# Fitting a minibinder to a DUF982 protein

The surface this binder covers is mostly helical: a patch of alanine, valine and leucine, bordered by acidic side chains and an arginine-bearing loop. It belongs to a DUF982 domain-containing protein from Phyllobacteriaceae.

Target sequence: MAASTSFARPVIVELGRAGNYRRIASAGDAAECLATTWPLSRGPRHRNAVQTCLKVLEGQRPSEDARRAFVEAAMEAEVPIAASSSSEEK

Starting minibinder, 93 residues: SKPYKPSDKETEEHKKSLRQLGGLVREFFGDAAEGAEFGKELAEVVDKMTDQQVYTAWILYKLAKAAGKNGDADTADRALRNLKKIRDKALNN

A model of the two together, with the target as the first chain:
């Protein structure tokens, strides 16, 4: 089952042109985004997000770890995140 | 924060993995002849890839492999299609 790779709360990011939103709903979606639509300045948060997403896909880590790592990578790259993506922060 | 850049050794390891993709592609494509042809074409262009193209291709390779093992054919197929796009870009470098 791939249920362990899905994010309970998708992350919505703005990539490329203004208003061009992507819905990132799984570790697979996140890895694909990190590989194909990411800014060329790839920092340590990008590497961590890639590694974590791959570990989640391999069944070694919970999907929430990949979601958190992806958000950190987006913040590092200054990729805007829609406010609904972080609404459960307490 | 400092930009992350793969070392020269990491890049060469990624290139090695990409050159060996042909041996694995039939598991993901379902067509051994198409998979072998794609793997051969990718191996021929690896040395034309920039370091960033190599790293991106390597992520997509790992994604396709993991998604295939999980039975996530849609993700594996998209990863392989994006690999073809990088091949095409590298031919025009």
């Amino acid at each position: 089952m791939a249920a362990s790779t899905s994010f309970a709360r998708p992350v919505i990011v703005e990539l490329g042109r203004a208003g061009n939103y992507r819905r990132i709903a799984s570790a697979g979606d996140a890895a694909e985004c990190l590989a194909t639509t990411w800014p060329l300045s790839r920092g340590p948060r990008h590497r961590n997000a890639v590694q974590t997403c791959l570990k989640v896909l391999e069944g070694q880590r919970p999907s929430e770890d990949a979601r958190r790592a992806f958000v950190e990578a987006a913040m590092e790259a200054e990729v805007p995140i829609a406010a609904s993506s972080s609404s459960e922060e307490k | 924060s400092k930009p992350y850049k793969p070392s020269d050794k990491e890049t060469e390891e990624h290139k090695k993995s990409l050159r060996q993709l042909g041996g694995l592609v039939r598991e993901f494509f379902g067509d051994a002849a198409e998979g072998a042809e794609f793997g051969k074409e990718l191996a021929e262009v690896v040395d034309k890839m920039t370091d960033q193209q190599v790293y991106t291709a390597w992520i997509l390779y790992k994604l396709a492999k993991a998604a295939g093992k999980n039975g996530d054919a849609d993700t594996a197929d998209r990863a392989l299609r994006n690999l073809k796009k990088i091949r095409d870009k590298a031919l025009n470098n």

All structures and outcomes here are computed rather than measured, with each mutation judged by how a structure predictor scores the interface.

Binder helix 3 lies across the target's A31, A35, V50, L54 and L57. Helix 4 reaches target D29 and E32, while the binder's N-terminal loop and helix 1 meet the target's stretch from R42 to R47. Each step mutates the best design so far, and only improvements carry forward.

## The central patch and its charged borders

Problem 1: What does E10→D do in helix 1?

Solution: It is predicted to be tolerated. The shorter acid loses the salt bridge to target R47, suggesting that this pairing is dispensable.

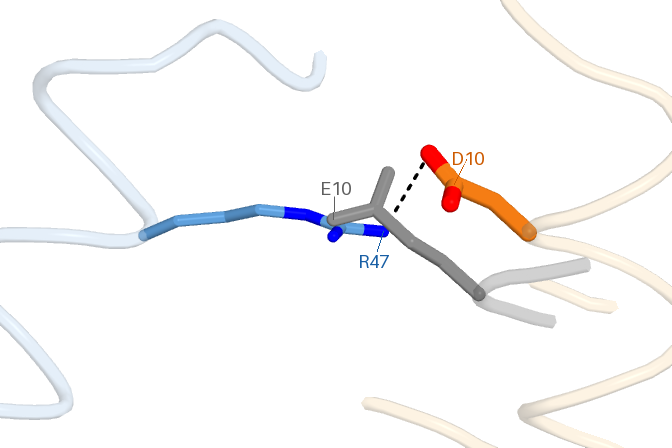
E10→D beside target R47, with the old side chain gray, the new one orange and the target blue. Throughout, dashed lines are the polar contacts of just the one model drawn; only those that persist from model to model count as bonds in the text.

Problem 2: How does T56→I + L60→R fare in helix 3?

Solution: It is far inferior by the score, with no reliable pose. Binder T56 had touched target A35 and hydrogen-bonded to R42, while binder L60 rested on target A35 and T36. Losing the hydroxyl or crowding in a charge could each be responsible.

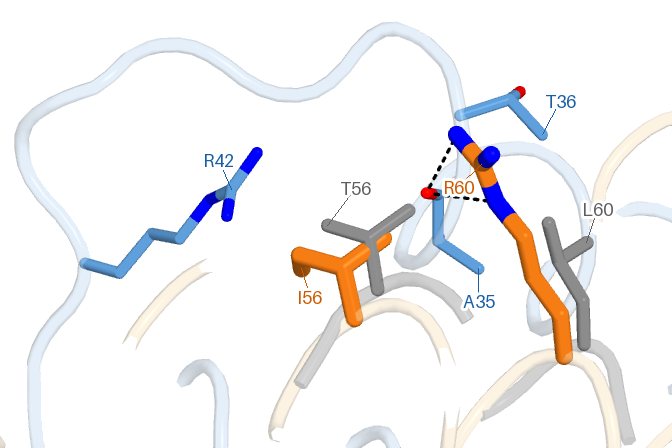
T56→I + L60→R with target A35, T36 and R42.

Problem 3: What about E10→Y + N82→T, in helices 1 and 4?

Solution: The pair is predicted to weaken binding greatly, and the binder's placement becomes uncertain. It replaces both the acid facing target R47 and the amide against target T36, so the blame cannot be divided.

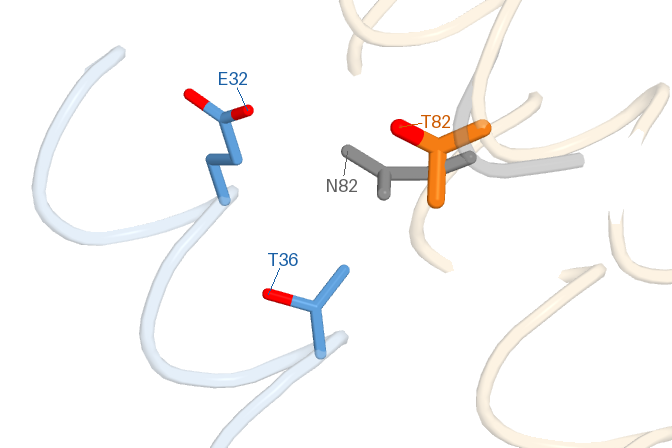
N82→T with target E32 and T36.

Problem 4: Does K40→A in helix 2 matter?

Solution: The score is essentially unchanged. Neither side chain keeps contact with the target.

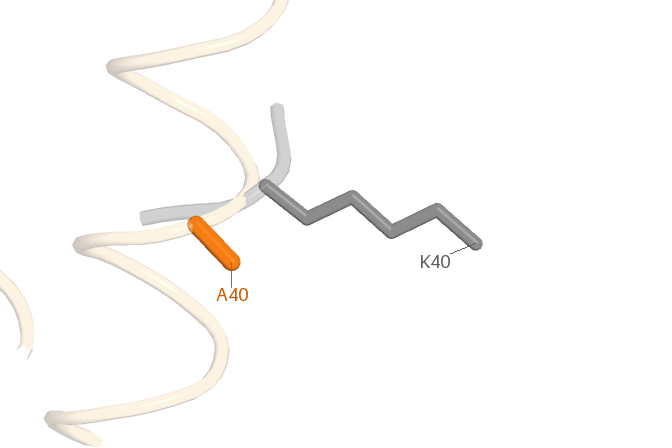
K40→A, with no target residue nearby.

Problem 5: What follows from A66→R + R78→P, in helices 3 and 4?

Solution: This is predicted to be severely damaging, leaving no trustworthy pose. Binder A66 had sat against target L57, and binder R78 had formed salt bridges with target D29 and E32. Proline removes that charge and may distort helix 4, though the bulky new arginine could also contribute.

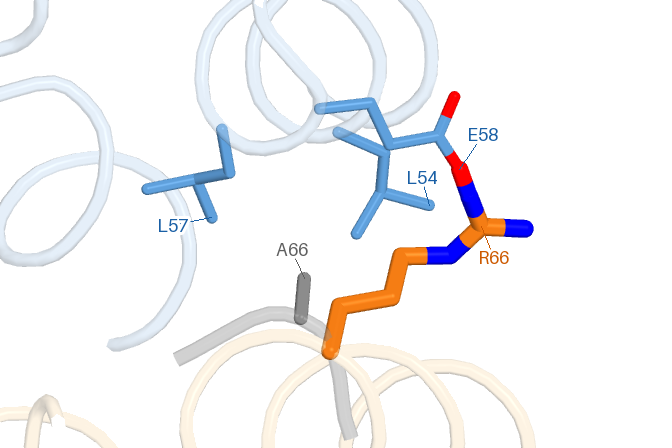
A66→R with target L54, L57 and E58.

Problem 6: And T75→S + R78→Q, both in helix 4?

Solution: The design is inferior by the score. Glutamine hydrogen-bonds to target E32, but the salt bridges disappear, as does binder T56's bond to target R42. Position 75 has no lasting contact either way, making the lost charge the likelier cause.

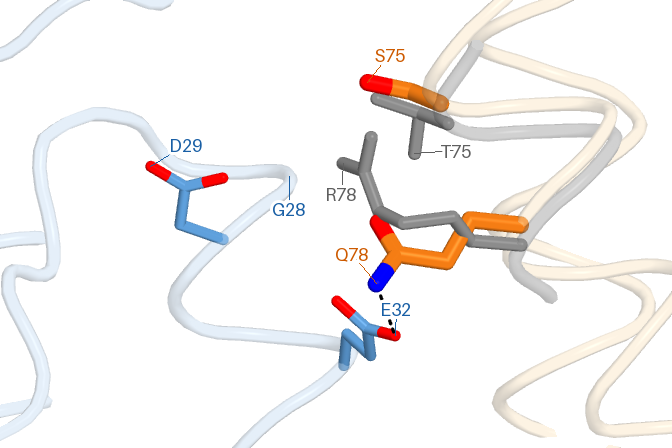
T75→S + R78→Q with target G28, D29 and E32.

Problem 7: What happens with I59→S in helix 3?

Solution: Predicted binding weakens sharply, and the binder cannot be placed with confidence. Isoleucine had nestled against target A35 and V50. Serine is probably too small and polar to cover that nonpolar surface.

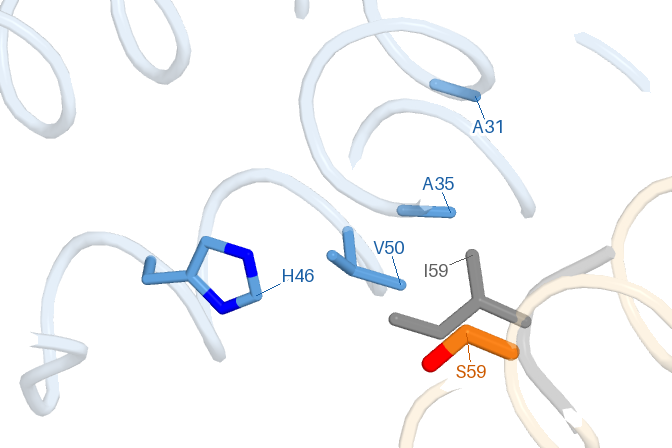
I59→S with target A31, A35, H46 and V50.

Problem 8: How does Y55→K, a turn earlier, compare?

Solution: It scores about level. Tyrosine only grazes target H46, R47 and V50, whereas lysine forms a salt bridge with target E32 in a different pose. A similar score can hide a changed interface.

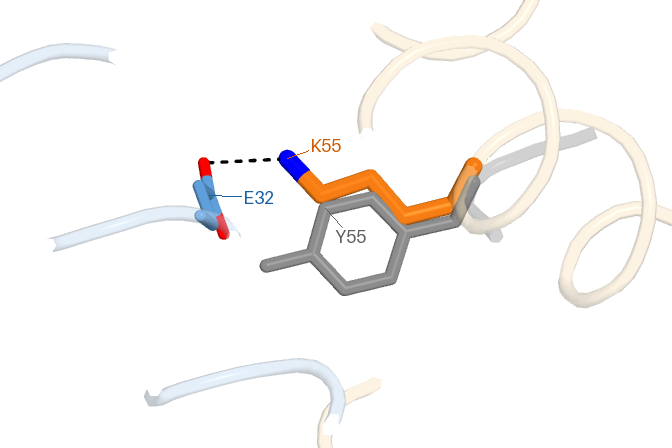
Y55→K with target E32.

Problem 9: What comes of K2→R + L63→I, in the N-terminal loop and helix 3?

Solution: Together they are predicted to be tolerated. Position 2 loses its faint contact with target G43 and P44. Position 63 keeps target A31 but trades G28 and E32 for L54. Binder T56's hydrogen bond to target R42 also goes, without evident net cost.

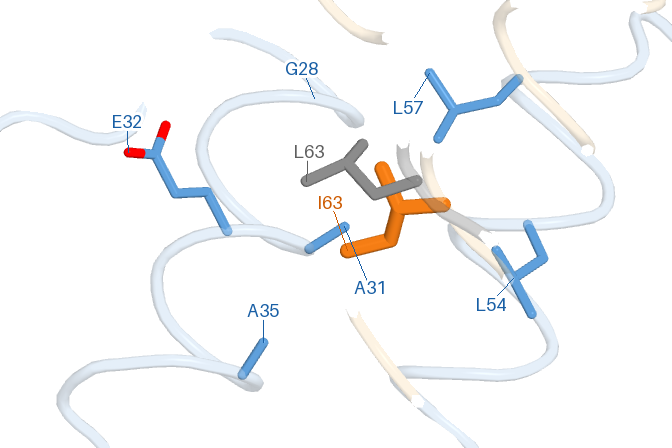
L63→I with target G28, A31, E32 and L54.

Problem 10: What does T56→N + L91→A do in helices 3 and 4?

Solution: It is superior by the score and becomes the best design so far. Like threonine, asparagine touches target A35 and hydrogen-bonds to R42, while position 91 has no stable target contact. The contacts do not explain the gain.

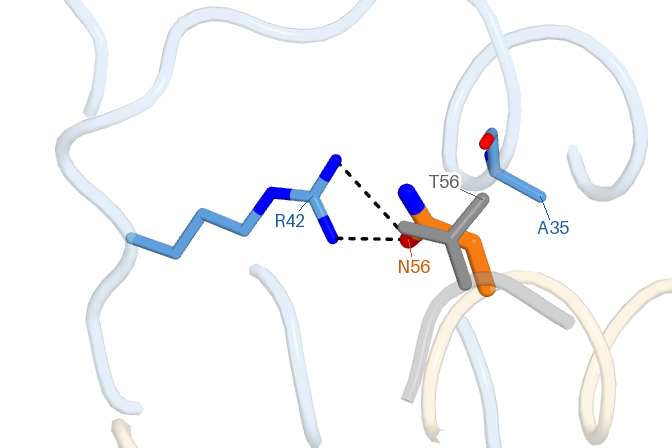
T56→N with target A35 and R42.

## Around target L54, R42 and R47

Problem 11: How does K62→L + R78→A fare in the same helices?

Solution: It is predicted to be very damaging, and no dependable pose emerges. Binder K62 had lain against target L54 and paired with E58. Alanine at 78 cannot pair with target D29 and E32, echoing steps 5 and 6, although none of these steps isolates that position.

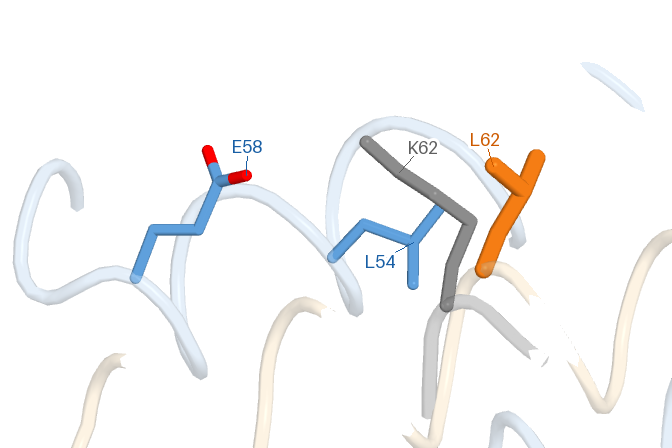
K62→L with target L54 and E58.

Problem 12: What about P3→K in the N-terminal loop?

Solution: Predicted binding holds steady. Proline's contact with target P44 vanishes without replacement, so it seems to contribute little.

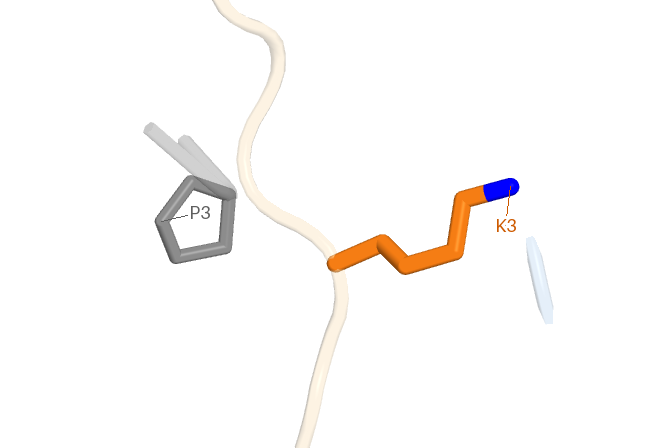
P3→K, with no target residue in range.

Problem 13: What is the effect of Q52→E + A66→I in helix 3?

Solution: The pair is neutral by the score. Glutamate turns a contact with target R42 into a salt bridge, and isoleucine touches target L54 and E58 as well as L57. Binder K62 loses its bridge to target E58, so gains and losses may cancel.

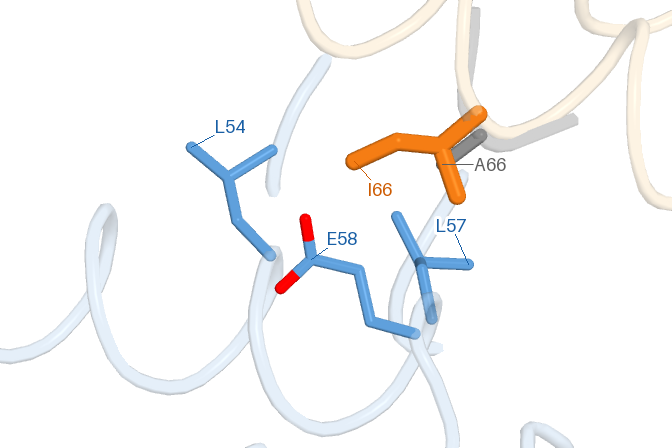
A66→I with target L54, L57 and E58.

Problem 14: How does helix 1 respond to E10→W?

Solution: The mutation is predicted to weaken binding. The salt bridge to target R47 goes, tryptophan finds no lasting partner, and the binder adopts another pose.

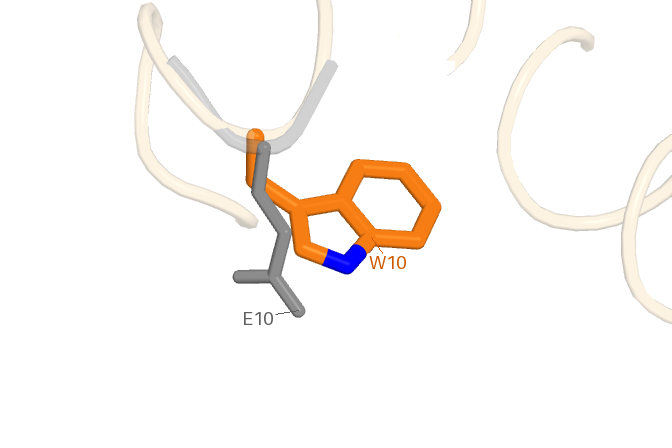
E10→W, with no target residue nearby.

Problem 15: And E10→W + L60→F?

Solution: This is also inferior by the score to the best design so far. Tryptophan again lacks a partner, and in an altered pose position 60 leaves target A35 and T36 for L54 and L57. Since tryptophan alone is unfavorable, phenylalanine's own effect is unclear.

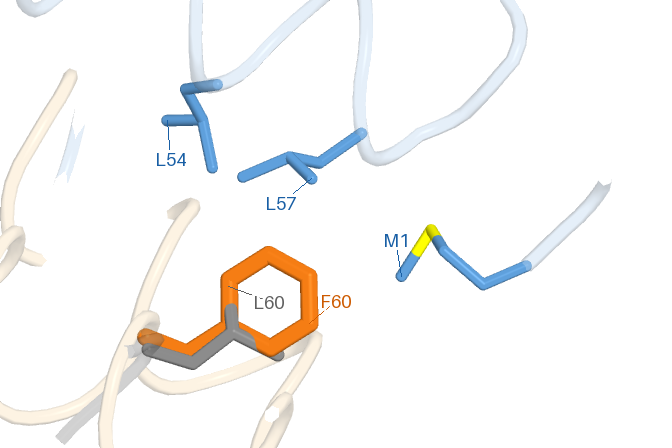
L60→F with target M1, L54 and L57.

Problem 16: What does E10→Y do alone?

Solution: It is predicted to be damaging. The bridge to target R47 is lost and the pose shifts, separating binder Y4 from target G43 and breaking binder K62's bridge to target E58. Aspartate gave up the bridge to target R47 harmlessly in the starting design, so aromatic bulk or the missing negative charge may be the trouble.

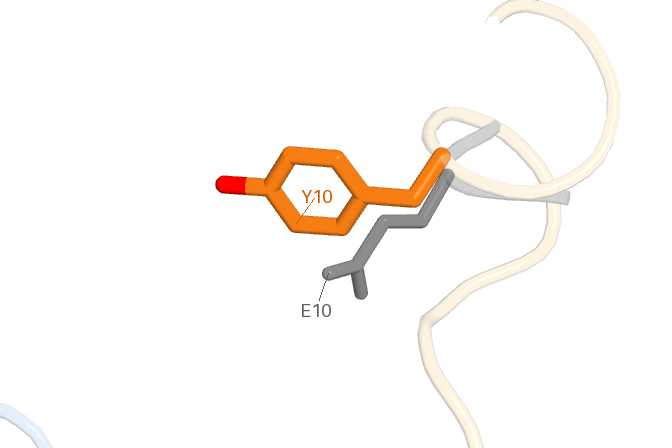
E10→Y, with no target residue in range.

Problem 17: How does K62→E + T75→M play out in helices 3 and 4?

Solution: It is predicted to strengthen binding, and both mutations are kept. Glutamate still lies against target L54, but now faces target E58 with a like charge. Methionine gains a contact with target G28, where the absence of a side chain leaves room. That packing may outweigh the repulsion, but neither mutation is tested alone.

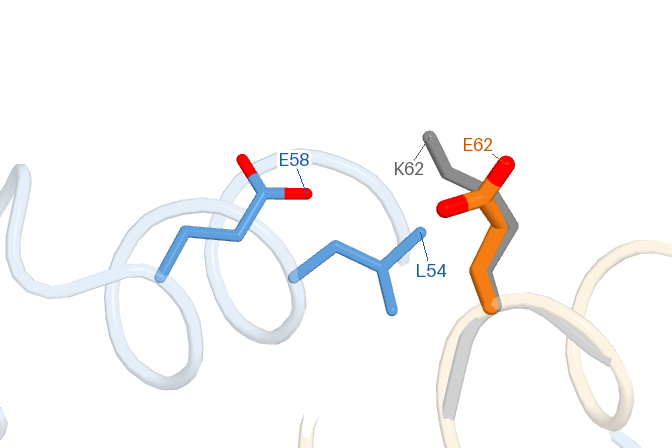
K62→E with target L54 and E58.

## The binder's N-terminal loop

Problem 18: What does Y4→L change?

Solution: The score hardly moves. Leucine keeps the backbone hydrogen bond to target R42 and the contact with G43, and touches target P44 instead of R47. Tyrosine's hydrogen bond to target R47 appears optional.

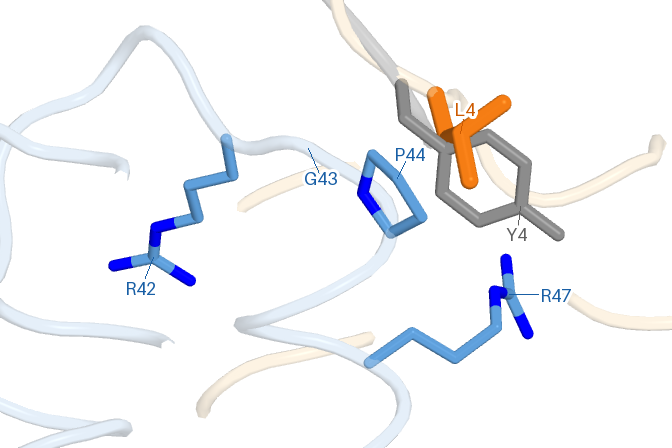
Y4→L with target R42, G43, P44 and R47.

Problem 19: What about K5→P next door?

Solution: It is predicted to be advantageous and is kept. Lysine had no stable contact, and proline merely brushes target R47, but the neighbors rearrange. Binder K2 now lies against target R47 despite their like charges, and binder P3's backbone hydrogen-bonds to that arginine. Binder Y4 loses its hydrogen bonds to target R42 and R47. Proline's restricted backbone may help by shaping the loop.

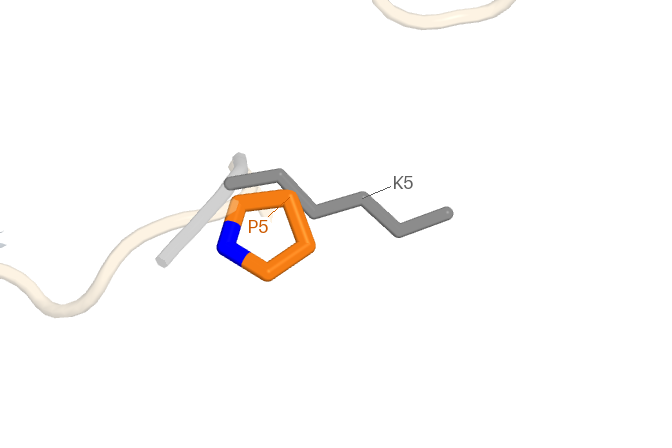
K5→P, with no target residue close enough to show.

## The whole interface

The best design overall carries K5→P + T56→N + K62→E + T75→M + L91→A. It is far superior to the start by the score, with a confidently predicted interface.

Final sequence: SKPYPPSDKETEEHKKSLRQLGGLVREFFGDAAEGAEFGKELAEVVDKMTDQQVYNAWILYELAKAAGKNGDADMADRALRNLKKIRDKAANN

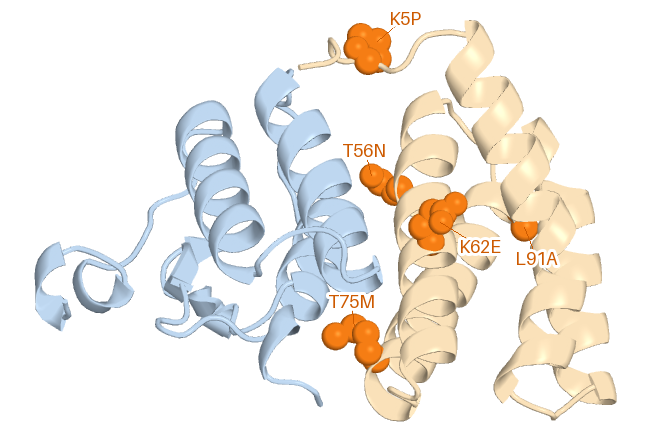
The final complex, with the target pale blue, the binder pale orange and mutated side chains as orange spheres.

The predictions favor a nonpolar face on helix 3, with binder I59, L60 and L63 covering the target around A31, A35 and V50. The evidence is most direct for I59. Beside that face, they favor arginine at binder position 78, opposite target D29 and E32, although it was only ever replaced alongside another mutation.

At the edges, the favored binder has a small hydrogen-bonding residue at 56 for target R42, methionine at 75 over target G28, and a side chain at 62 that reaches target L54, all from paired mutations. Proline at 5 helps on its own, and either acid suits position 10.

The predictions argue against a small polar residue at binder position 59 and aromatics at 10. More tentatively, they warn against combining isoleucine at 56 with arginine at 60, and against removing the positive charge at 78.